# Mutating a nanobody against a bacterial heme-binding protein

Target, a bacterial heme-binding protein or one domain of it: MLGNAKYITLEAAQMMAAAGEAEARKNNWNVAIAILDGGANLILFQKMDDTQLGSIDVAIGKARTAVNFKRPTKAIEELIAGGRAGFLALEGVTPLQGGLPVIVDGKAIGAVGVSGVLSAQDEQVAQAAINALG

Starting nanobody, numbered sequentially like the target: QVQLVESGGGLVQAGGSLRLSCAASGFTFNINIMHWYRQAPGKEREWVAAIIVEDGRTHYADSVKGRFTISRDNAKNTVYLQMNSLKPEDTAVYYCNVLRMISPTKFKEYWGQGTQVTVSA

Co-folded model of the target and the binder:
Amino acid sequence: MLGNAKYITLEAAQMMAAAGEAEARKNNWNVAIAILDGGANLILFQKMDDTQLGSIDVAIGKARTAVNFKRPTKAIEELIAGGRAGFLALEGVTPLQGGLPVIVDGKAIGAVGVSGVLSAQDEQVAQAAINALG
Amino acid sequence: QVQLVESGGGLVQAGGSLRLSCAASGFTFNINIMHWYRQAPGKEREWVAAIIVEDGRTHYADSVKGRFTISRDNAKNTVYLQMNSLKPEDTAVYYCNVLRMISPTKFKEYWGQGTQVTVSA
């Protein structure tokens, strides 16, 4: 039996990235924004000018982690901070706040990852991107 | 490369205070999370406290909440554990632990040698 799930279209990803960028600009933040689909494949990446280059792969890693574990990367960071360092043995984990899954109808259909400023600010931008989906 | 040296342990009466230090060398301040662990004789090592270096968020084991405070001094490359209202059950070797990101998906864990804390009744 086959299931059904919504997916993030390119148009939706563009709206999300624009909303995240607008939130960053409102606060004078420069960030990288990565938007991944439900299979953790990159749909759209954008880097605002003057964003530190180390943020590129970190933003992507945050999004991948959020969709793979179906939770904010802050939650994984807190598990590690609480002594669950075994999470670091897993390949492809970026346990830094700033990644959020896109949850629709109880399913993680993608994620947004943001890097460039403080982790809570990164997450604020990611949340603004998700909010663009209504 | 990375070296962690704990200090500040000692003998103290119940109700007293101690401040532990962990001096870090061999890295800049690109570490991500610093922890304190402790191990009492005959027991497994247990997590005590953590600080997320970037923004100062702190986390504590329930057994120490309200009594212990973790903090960091970036200028001295040092993390601290202020231990107040000490109890005999806090007696242990206290270890500093550092998690450092070496790539977006790889972290390394480093341990100090430990400092003894003994709390007498």

All structures and binding effects described here are predicted by computation, and none is measured.

## Trial 1

What happens when the nanobody's Ile33 to Leu (CDR1) is combined with Ile52 to Tyr (CDR2)?

Result: Computed binding goes down, so the starting design remains the running best. Leu33 lies against target Ile80 and Ala81, as isoleucine does. Tyr52 keeps the contact with target Glu77, hydrogen-bonds to its backbone and reaches Ala81. These added contacts do not explain the decline.

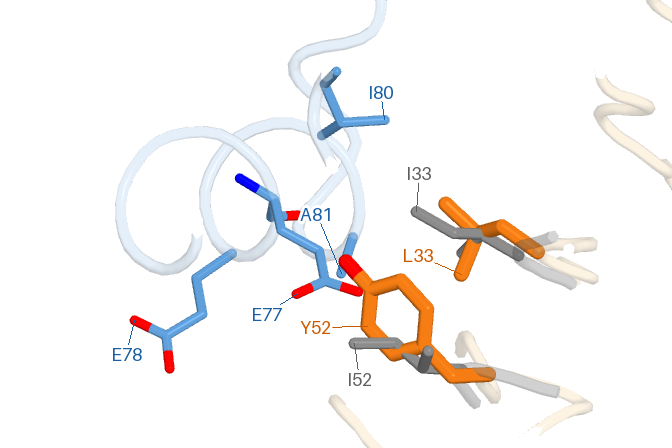
Ile52 to Tyr and Ile33 to Leu near target Glu77, Ile80 and Ala81, with old side chains gray, new ones orange and target residues blue. Dashes in these pictures mark polar contacts in a single prediction; the description keeps to bonds found in a majority of the models.

## Trial 2

How does the nanobody fare with Phe29 to Pro and Ile33 to Trp, both in CDR1?

Result: Computed binding goes up, and this becomes the running best. Position 29 has no lasting target contact either way. Trp33 still covers target Ile80 and Ala81, extends to Glu77 and Pro95, and hydrogen-bonds to the Glu77 backbone. Its broad ring plausibly outweighs the hydrogen bonds that binder His35 and Trp47 lose to the Ala81 backbone, although Pro29 could contribute indirectly.

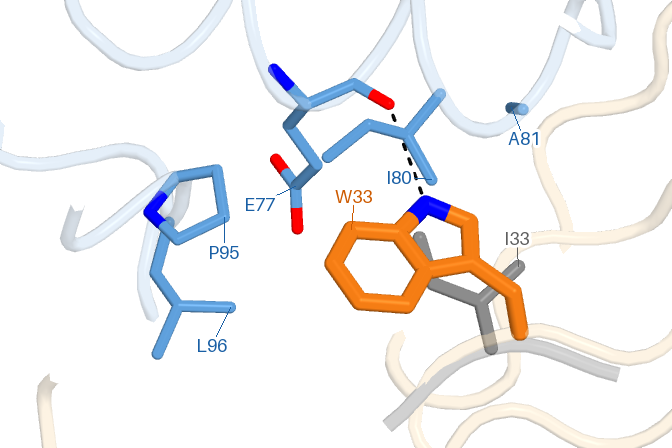
Ile33 to Trp beside target Glu77, Ile80, Ala81 and Pro95.

## Trial 3

What follows from Asp55 to Tyr in CDR2 and Pro104 to Ile in CDR3?

Result: Computed binding goes down sharply, and both mutations are dropped. Whereas Asp55 only grazes target Gln97, Tyr55 hydrogen-bonds to Gln97 and Glu77 and meets Ser119. However, binder Arg57 loses its salt bridge to Glu77, perhaps through competition with the tyrosine. Ile104 retains proline's contacts with target Asp57 and Val58 and its backbone hydrogen bond to Thr94.

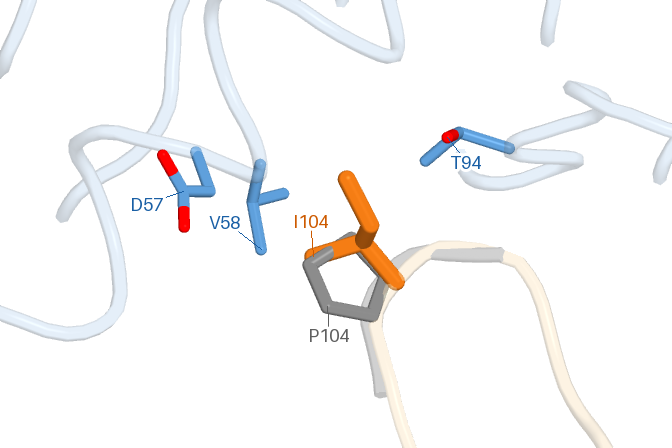
Pro104 to Ile beside target Asp57, Val58 and Thr94.

## Trial 4

What is the effect of Asn32 to Phe with His35 to Ile in CDR1?

Result: The running best stays, as computed binding goes down steeply. Phe32 rests against target Leu96, which asparagine hardly reaches, but Ile35 gives up histidine's contact with target Ala81. Binder Trp33 also loses its hydrogen bond to the Glu77 backbone, suggesting that one or both of these nearby mutations disturb its fit.

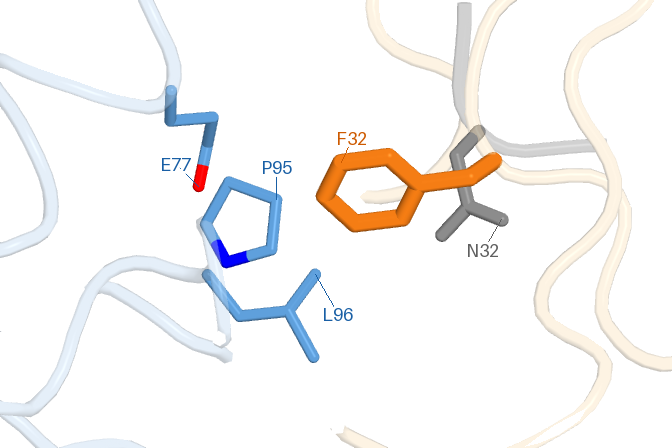
Asn32 to Phe near target Pro95 and Leu96.

## Trial 5

How do His35 to Leu in CDR1 and Pro104 to Ala in CDR3 compare with the running best?

Result: Computed binding goes up, and both are carried forward. Leu35 offers a nonpolar side chain to the same target Ala81 that histidine meets, while Ala104 preserves proline's contacts. Binder Trp33 now reaches target Leu96, and framework Trp47 recovers its hydrogen bond to the Ala81 backbone. The tryptophans may be better seated, though neither mutation can be credited alone.

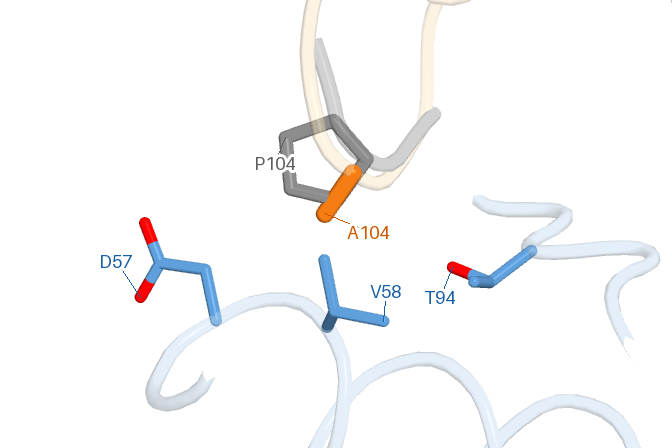
Pro104 to Ala beside target Asp57, Val58 and Thr94.

## Trial 6

What do Ala50 to Pro in CDR2 and Ala104 to Met in CDR3 do?

Result: Computed binding goes down a long way, and the pair is discarded. The complex cannot be modelled reliably, so the new contacts are unknown. Proline could distort the strand that holds Ala50 against target Ala81, or methionine could crowd target Asp57 and Val58, but both ideas are conjecture.

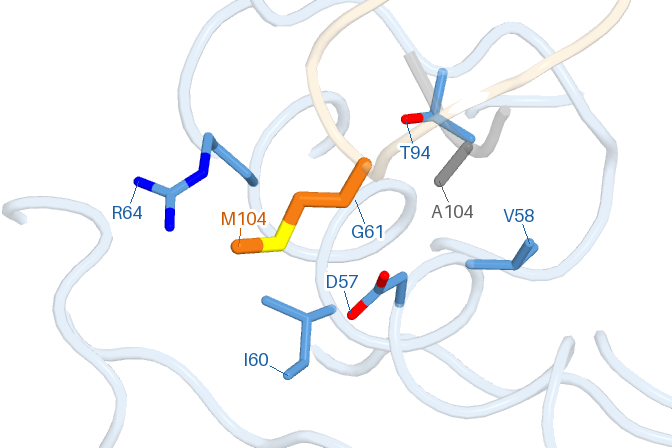
Ala104 to Met near target Asp57, Val58, Arg64 and Thr94.

## Trial 7

What happens with Asp55 to Ile and Arg57 to Gly in CDR2?

Result: Computed binding goes down heavily, leaving the running best unchanged. Ile55 finds target Leu118 and Ser119, but Gly57 has no side chain to replace arginine's salt bridges with target Glu77 and Glu78. Trp33's hydrogen bond to the Glu77 backbone disappears too. The lost charge pairing probably matters more than relief from arginine's proximity to the target's positive Lys74.

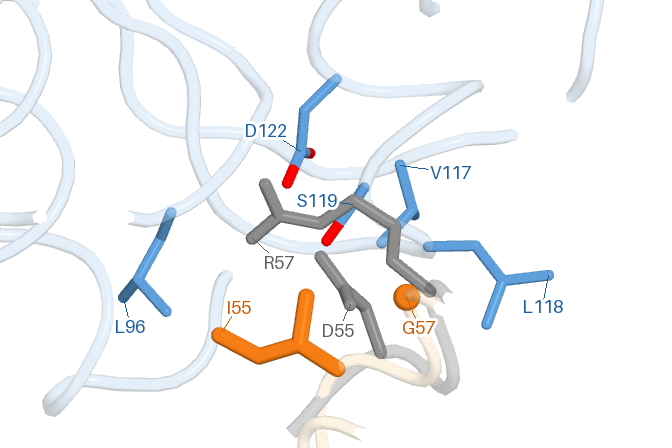
Arg57 to Gly and Asp55 to Ile, with the old binder laid onto the new pose and target Val117, Leu118 and Ser119 drawn.

## Trial 8

How does the design respond to Asn32 to Gly in CDR1 and Phe107 to Met in CDR3?

Result: Computed binding holds about level, and neither is kept. Gly32 loses only a marginal contact with target Leu96. Met107 stays against target Leu88 and Pro95, trading Leu96 for Ile80, while binder Ile31 picks up Leu96. A flexible hydrophobic chain seems able to stand in for the ring.

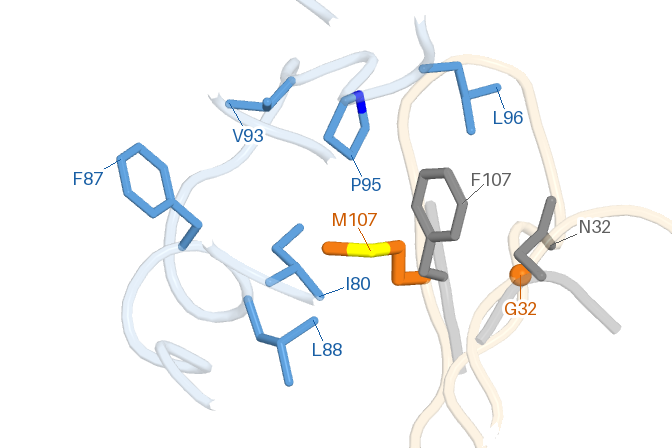
Phe107 to Met and Asn32 to Gly near target Ile80, Leu88, Pro95 and Leu96.

## Trial 9

What comes of Leu99 to Ala and Thr105 to Val in CDR3?

Result: The running best stands, with computed binding essentially unchanged. Ala99 withdraws almost entirely from target Leu88, but binder Trp33 and Glu109 now meet that residue, possibly compensating. Binder Met101 leaves target Leu96. Val105 sits against target Gly92 like threonine, suggesting the hydroxyl is dispensable.

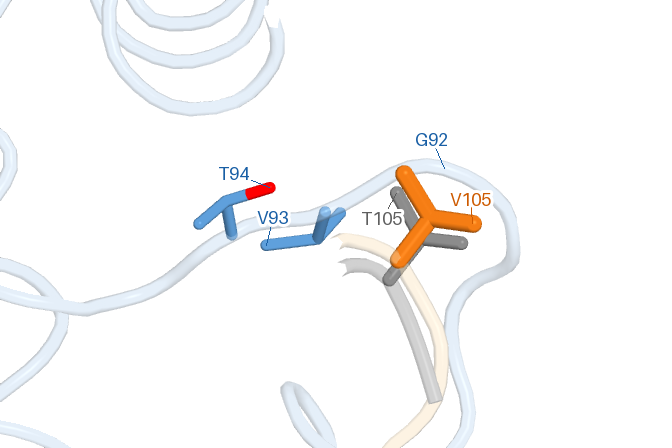
Thr105 to Val beside target Gly92, Val93 and Thr94.

## Trial 10

What is the outcome of Ala50 to Ser and Arg57 to Lys in CDR2?

Result: Computed binding scarcely moves, so neither is adopted. Ser50 stays against target Ala81 and adds a hydrogen bond to its backbone. Lys57 keeps the salt bridge to target Glu78 but loses the one to Glu77, while binder Asp55 pairs with target Lys74. Retaining the positive charge may be what makes this exchange tolerable.

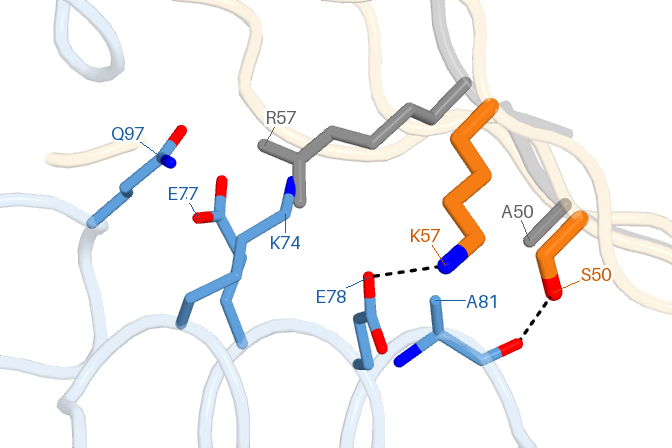
Arg57 to Lys and Ala50 to Ser near target Lys74, Glu77, Glu78 and Ala81.

## Trial 11

How does CDR3 fare with Leu99 to Phe and Thr105 to Phe?

Result: Computed binding is much the same, and the running best remains. Phe99 adds target Ala85 to the existing Leu88 contact, and Phe105 adds target Gly61 to Gly92. Both sites appear to have room for a ring without needing one.

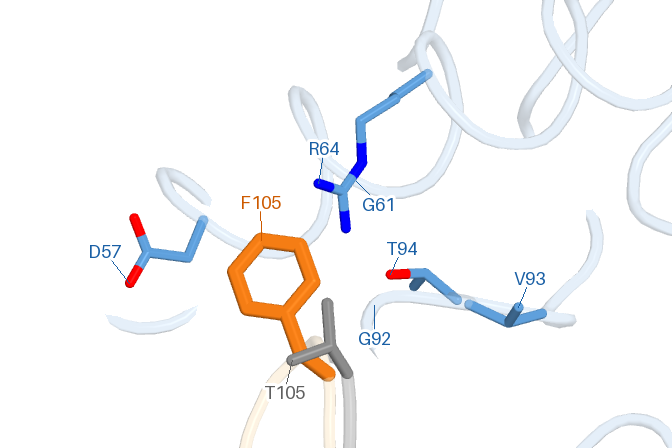
Thr105 to Phe near target Gly61 and Gly92.

## Trial 12

What do Thr28 to Ile in CDR1 and Leu99 to Val in CDR3 bring?

Result: Computed binding goes up, giving a new running best. Neither residue at 28 has a stable target contact. The shorter Val99 still meets target Leu88, joined by binder Trp33 and Glu109, while Met101 leaves target Leu96. Trial 9 shows that rearrangement without a gain, so the difference may be valine's retained hold on Leu88 or an indirect effect of Ile28.

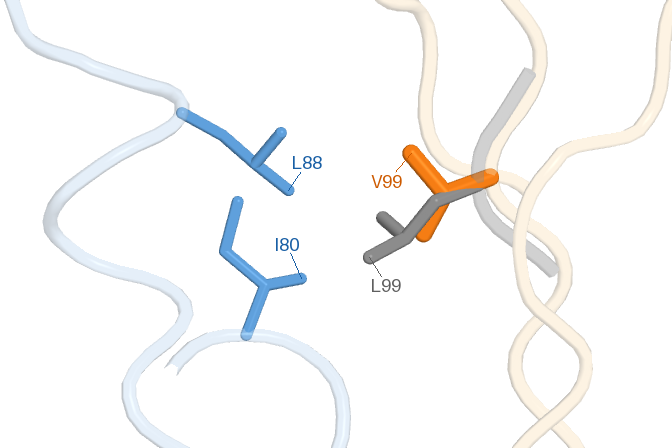
Leu99 to Val beside target Ile80 and Leu88.

## Trial 13

What happens with Trp33 to Tyr in CDR1 and Phe107 to Arg in CDR3?

Result: Computed binding goes down sharply, and neither survives. Tyr33 hydrogen-bonds to the backbone of target Pro95 instead of Glu77 and falls short of Leu88 and Leu96. Arg107 meets Leu88 and hydrogen-bonds to its backbone, but abandons Pro95 and Leu96. A smaller ring and a charged chain probably cover this nonpolar patch poorly.

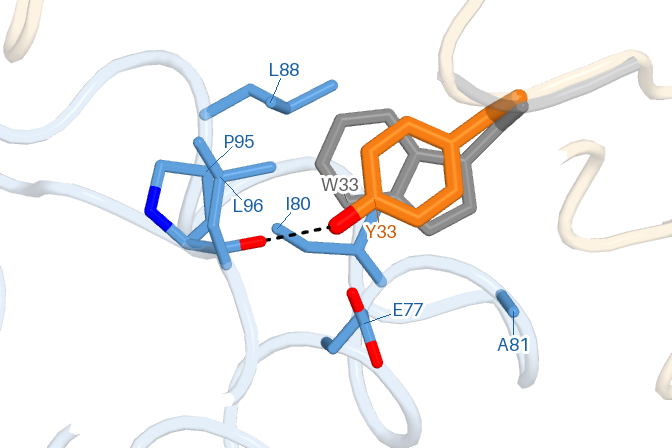
Trp33 to Tyr among target Glu77, Ile80, Leu88, Pro95 and Leu96.

## Trial 14

What is the effect of Lys106 to Arg and Glu109 to Gln in CDR3?

Result: With computed binding roughly steady, the running best is retained. Position 106 makes no persistent target contact in either form. Gln109 leans on target Leu88 as glutamate does, so that contact seems not to depend on charge.

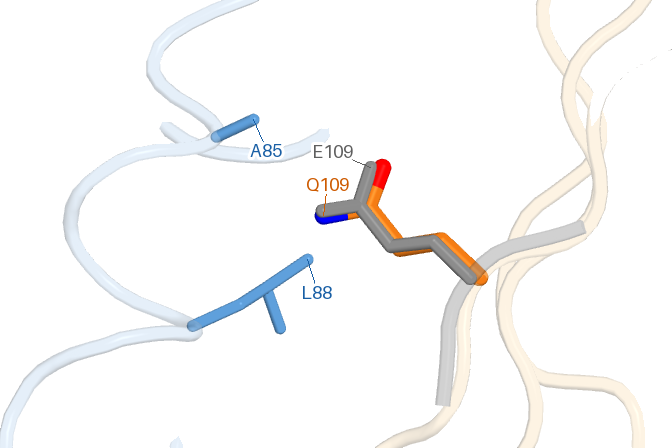
Glu109 to Gln near target Ala85 and Leu88.

## Trial 15

How do Ile52 to Lys and Arg57 to His in CDR2 work out?

Result: Computed binding goes down markedly, and both are set aside. Lys52 trades isoleucine's packing against target Glu77 and Ala81 for a salt bridge to Glu77 and a hydrogen bond to Gln97. His57 loses arginine's salt bridges altogether. Binder Trp33 leaves target Leu88 and shifts its hydrogen bond from the Glu77 backbone to the side chain. A positive charge at 52 apparently cannot offset these losses.

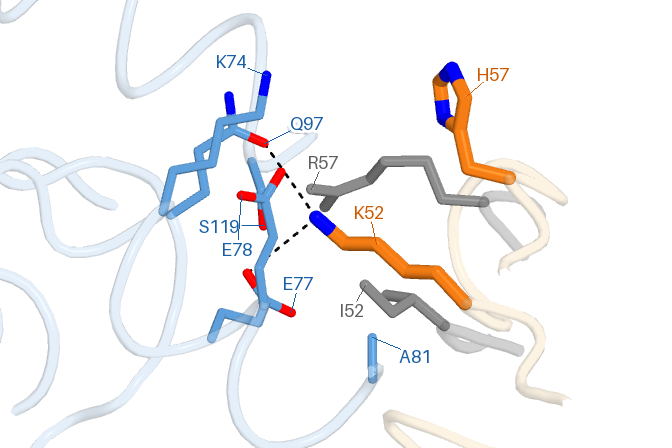
Ile52 to Lys and Arg57 to His near target Glu77, Glu78, Ala81 and Gln97.

## Trial 16

What follows from Asn32 to Val and Leu35 to His in CDR1?

Result: Computed binding goes down steeply, so the running best stays. Val32, like asparagine, only brushes target Leu96. His35 replaces leucine's now faint contacts with target Ile80 and Ala81 with a hydrogen bond to the Ile80 backbone. Meanwhile, binder Trp33 loses Ala81 and its bond to the Glu77 backbone, meeting that side chain instead, and Phe107 loses Leu96. Either mutation could be unsettling these rings.

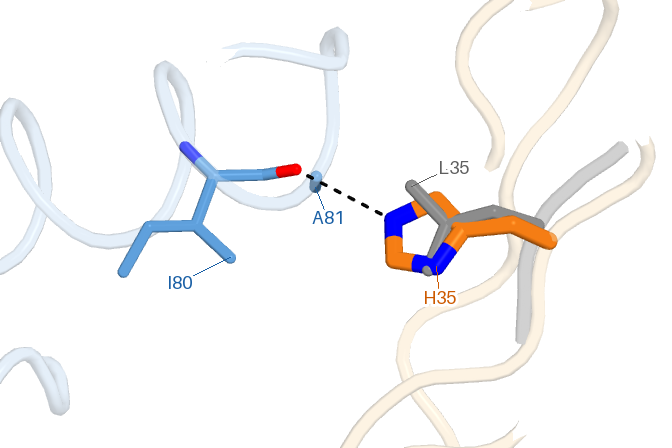
Leu35 to His beside target Ile80 and Ala81.

## The overall best

The design from trial 12 is best overall, with a confidently modelled interface and computed binding far above the start. It carries Thr28 to Ile, Phe29 to Pro, Ile33 to Trp, His35 to Leu, Leu99 to Val and Pro104 to Ala.

Final nanobody: QVQLVESGGGLVQAGGSLRLSCAASGFIPNINWMLWYRQAPGKEREWVAAIIVEDGRTHYADSVKGRFTISRDNAKNTVYLQMNSLKPEDTAVYYCNVVRMISATKFKEYWGQGTQVTVSA

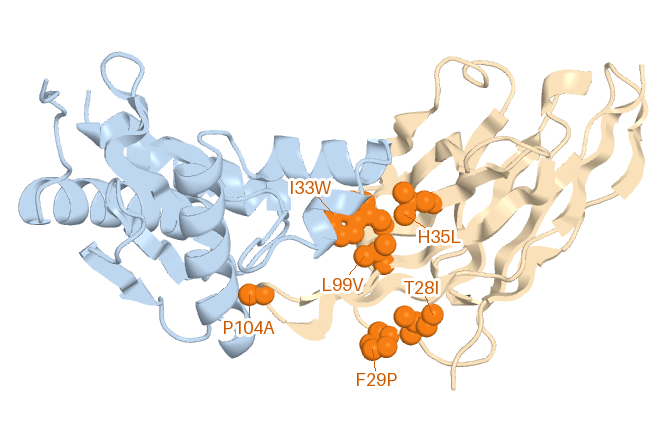
The final complex, with the target pale blue, the nanobody pale orange and side chains that differ from the start as orange spheres.

## What this target wants

Because every trial pairs mutations, preferences at individual positions remain inferences. The predictions favor broad hydrophobic coverage of target Ile80, Ala81, Leu88, Pro95 and Leu96, supplied by binder Trp33 and by phenylalanine or methionine at 107. They also favor arginine or lysine at binder position 57, facing target Glu77 and Glu78.

Around target Ala81, the favored binder has Trp47, Ile52, His59, Leu35 and a small residue at 50. Binder Glu54 holds target Leu118 and Ser119, though it is never varied, and a compact residue at 104 suits target Asp57 and Val58. Binder positions 99 and 105 tolerate a range of sizes.

The predictions argue against removing the charge at 57, disturbing Trp33 or putting arginine at 107. They also counsel caution with proline at 50 and with larger hydrophobic side chains at 32, 55 and 104. An added hydrogen bond is no assurance of higher computed binding, especially when existing packing or salt bridges are lost.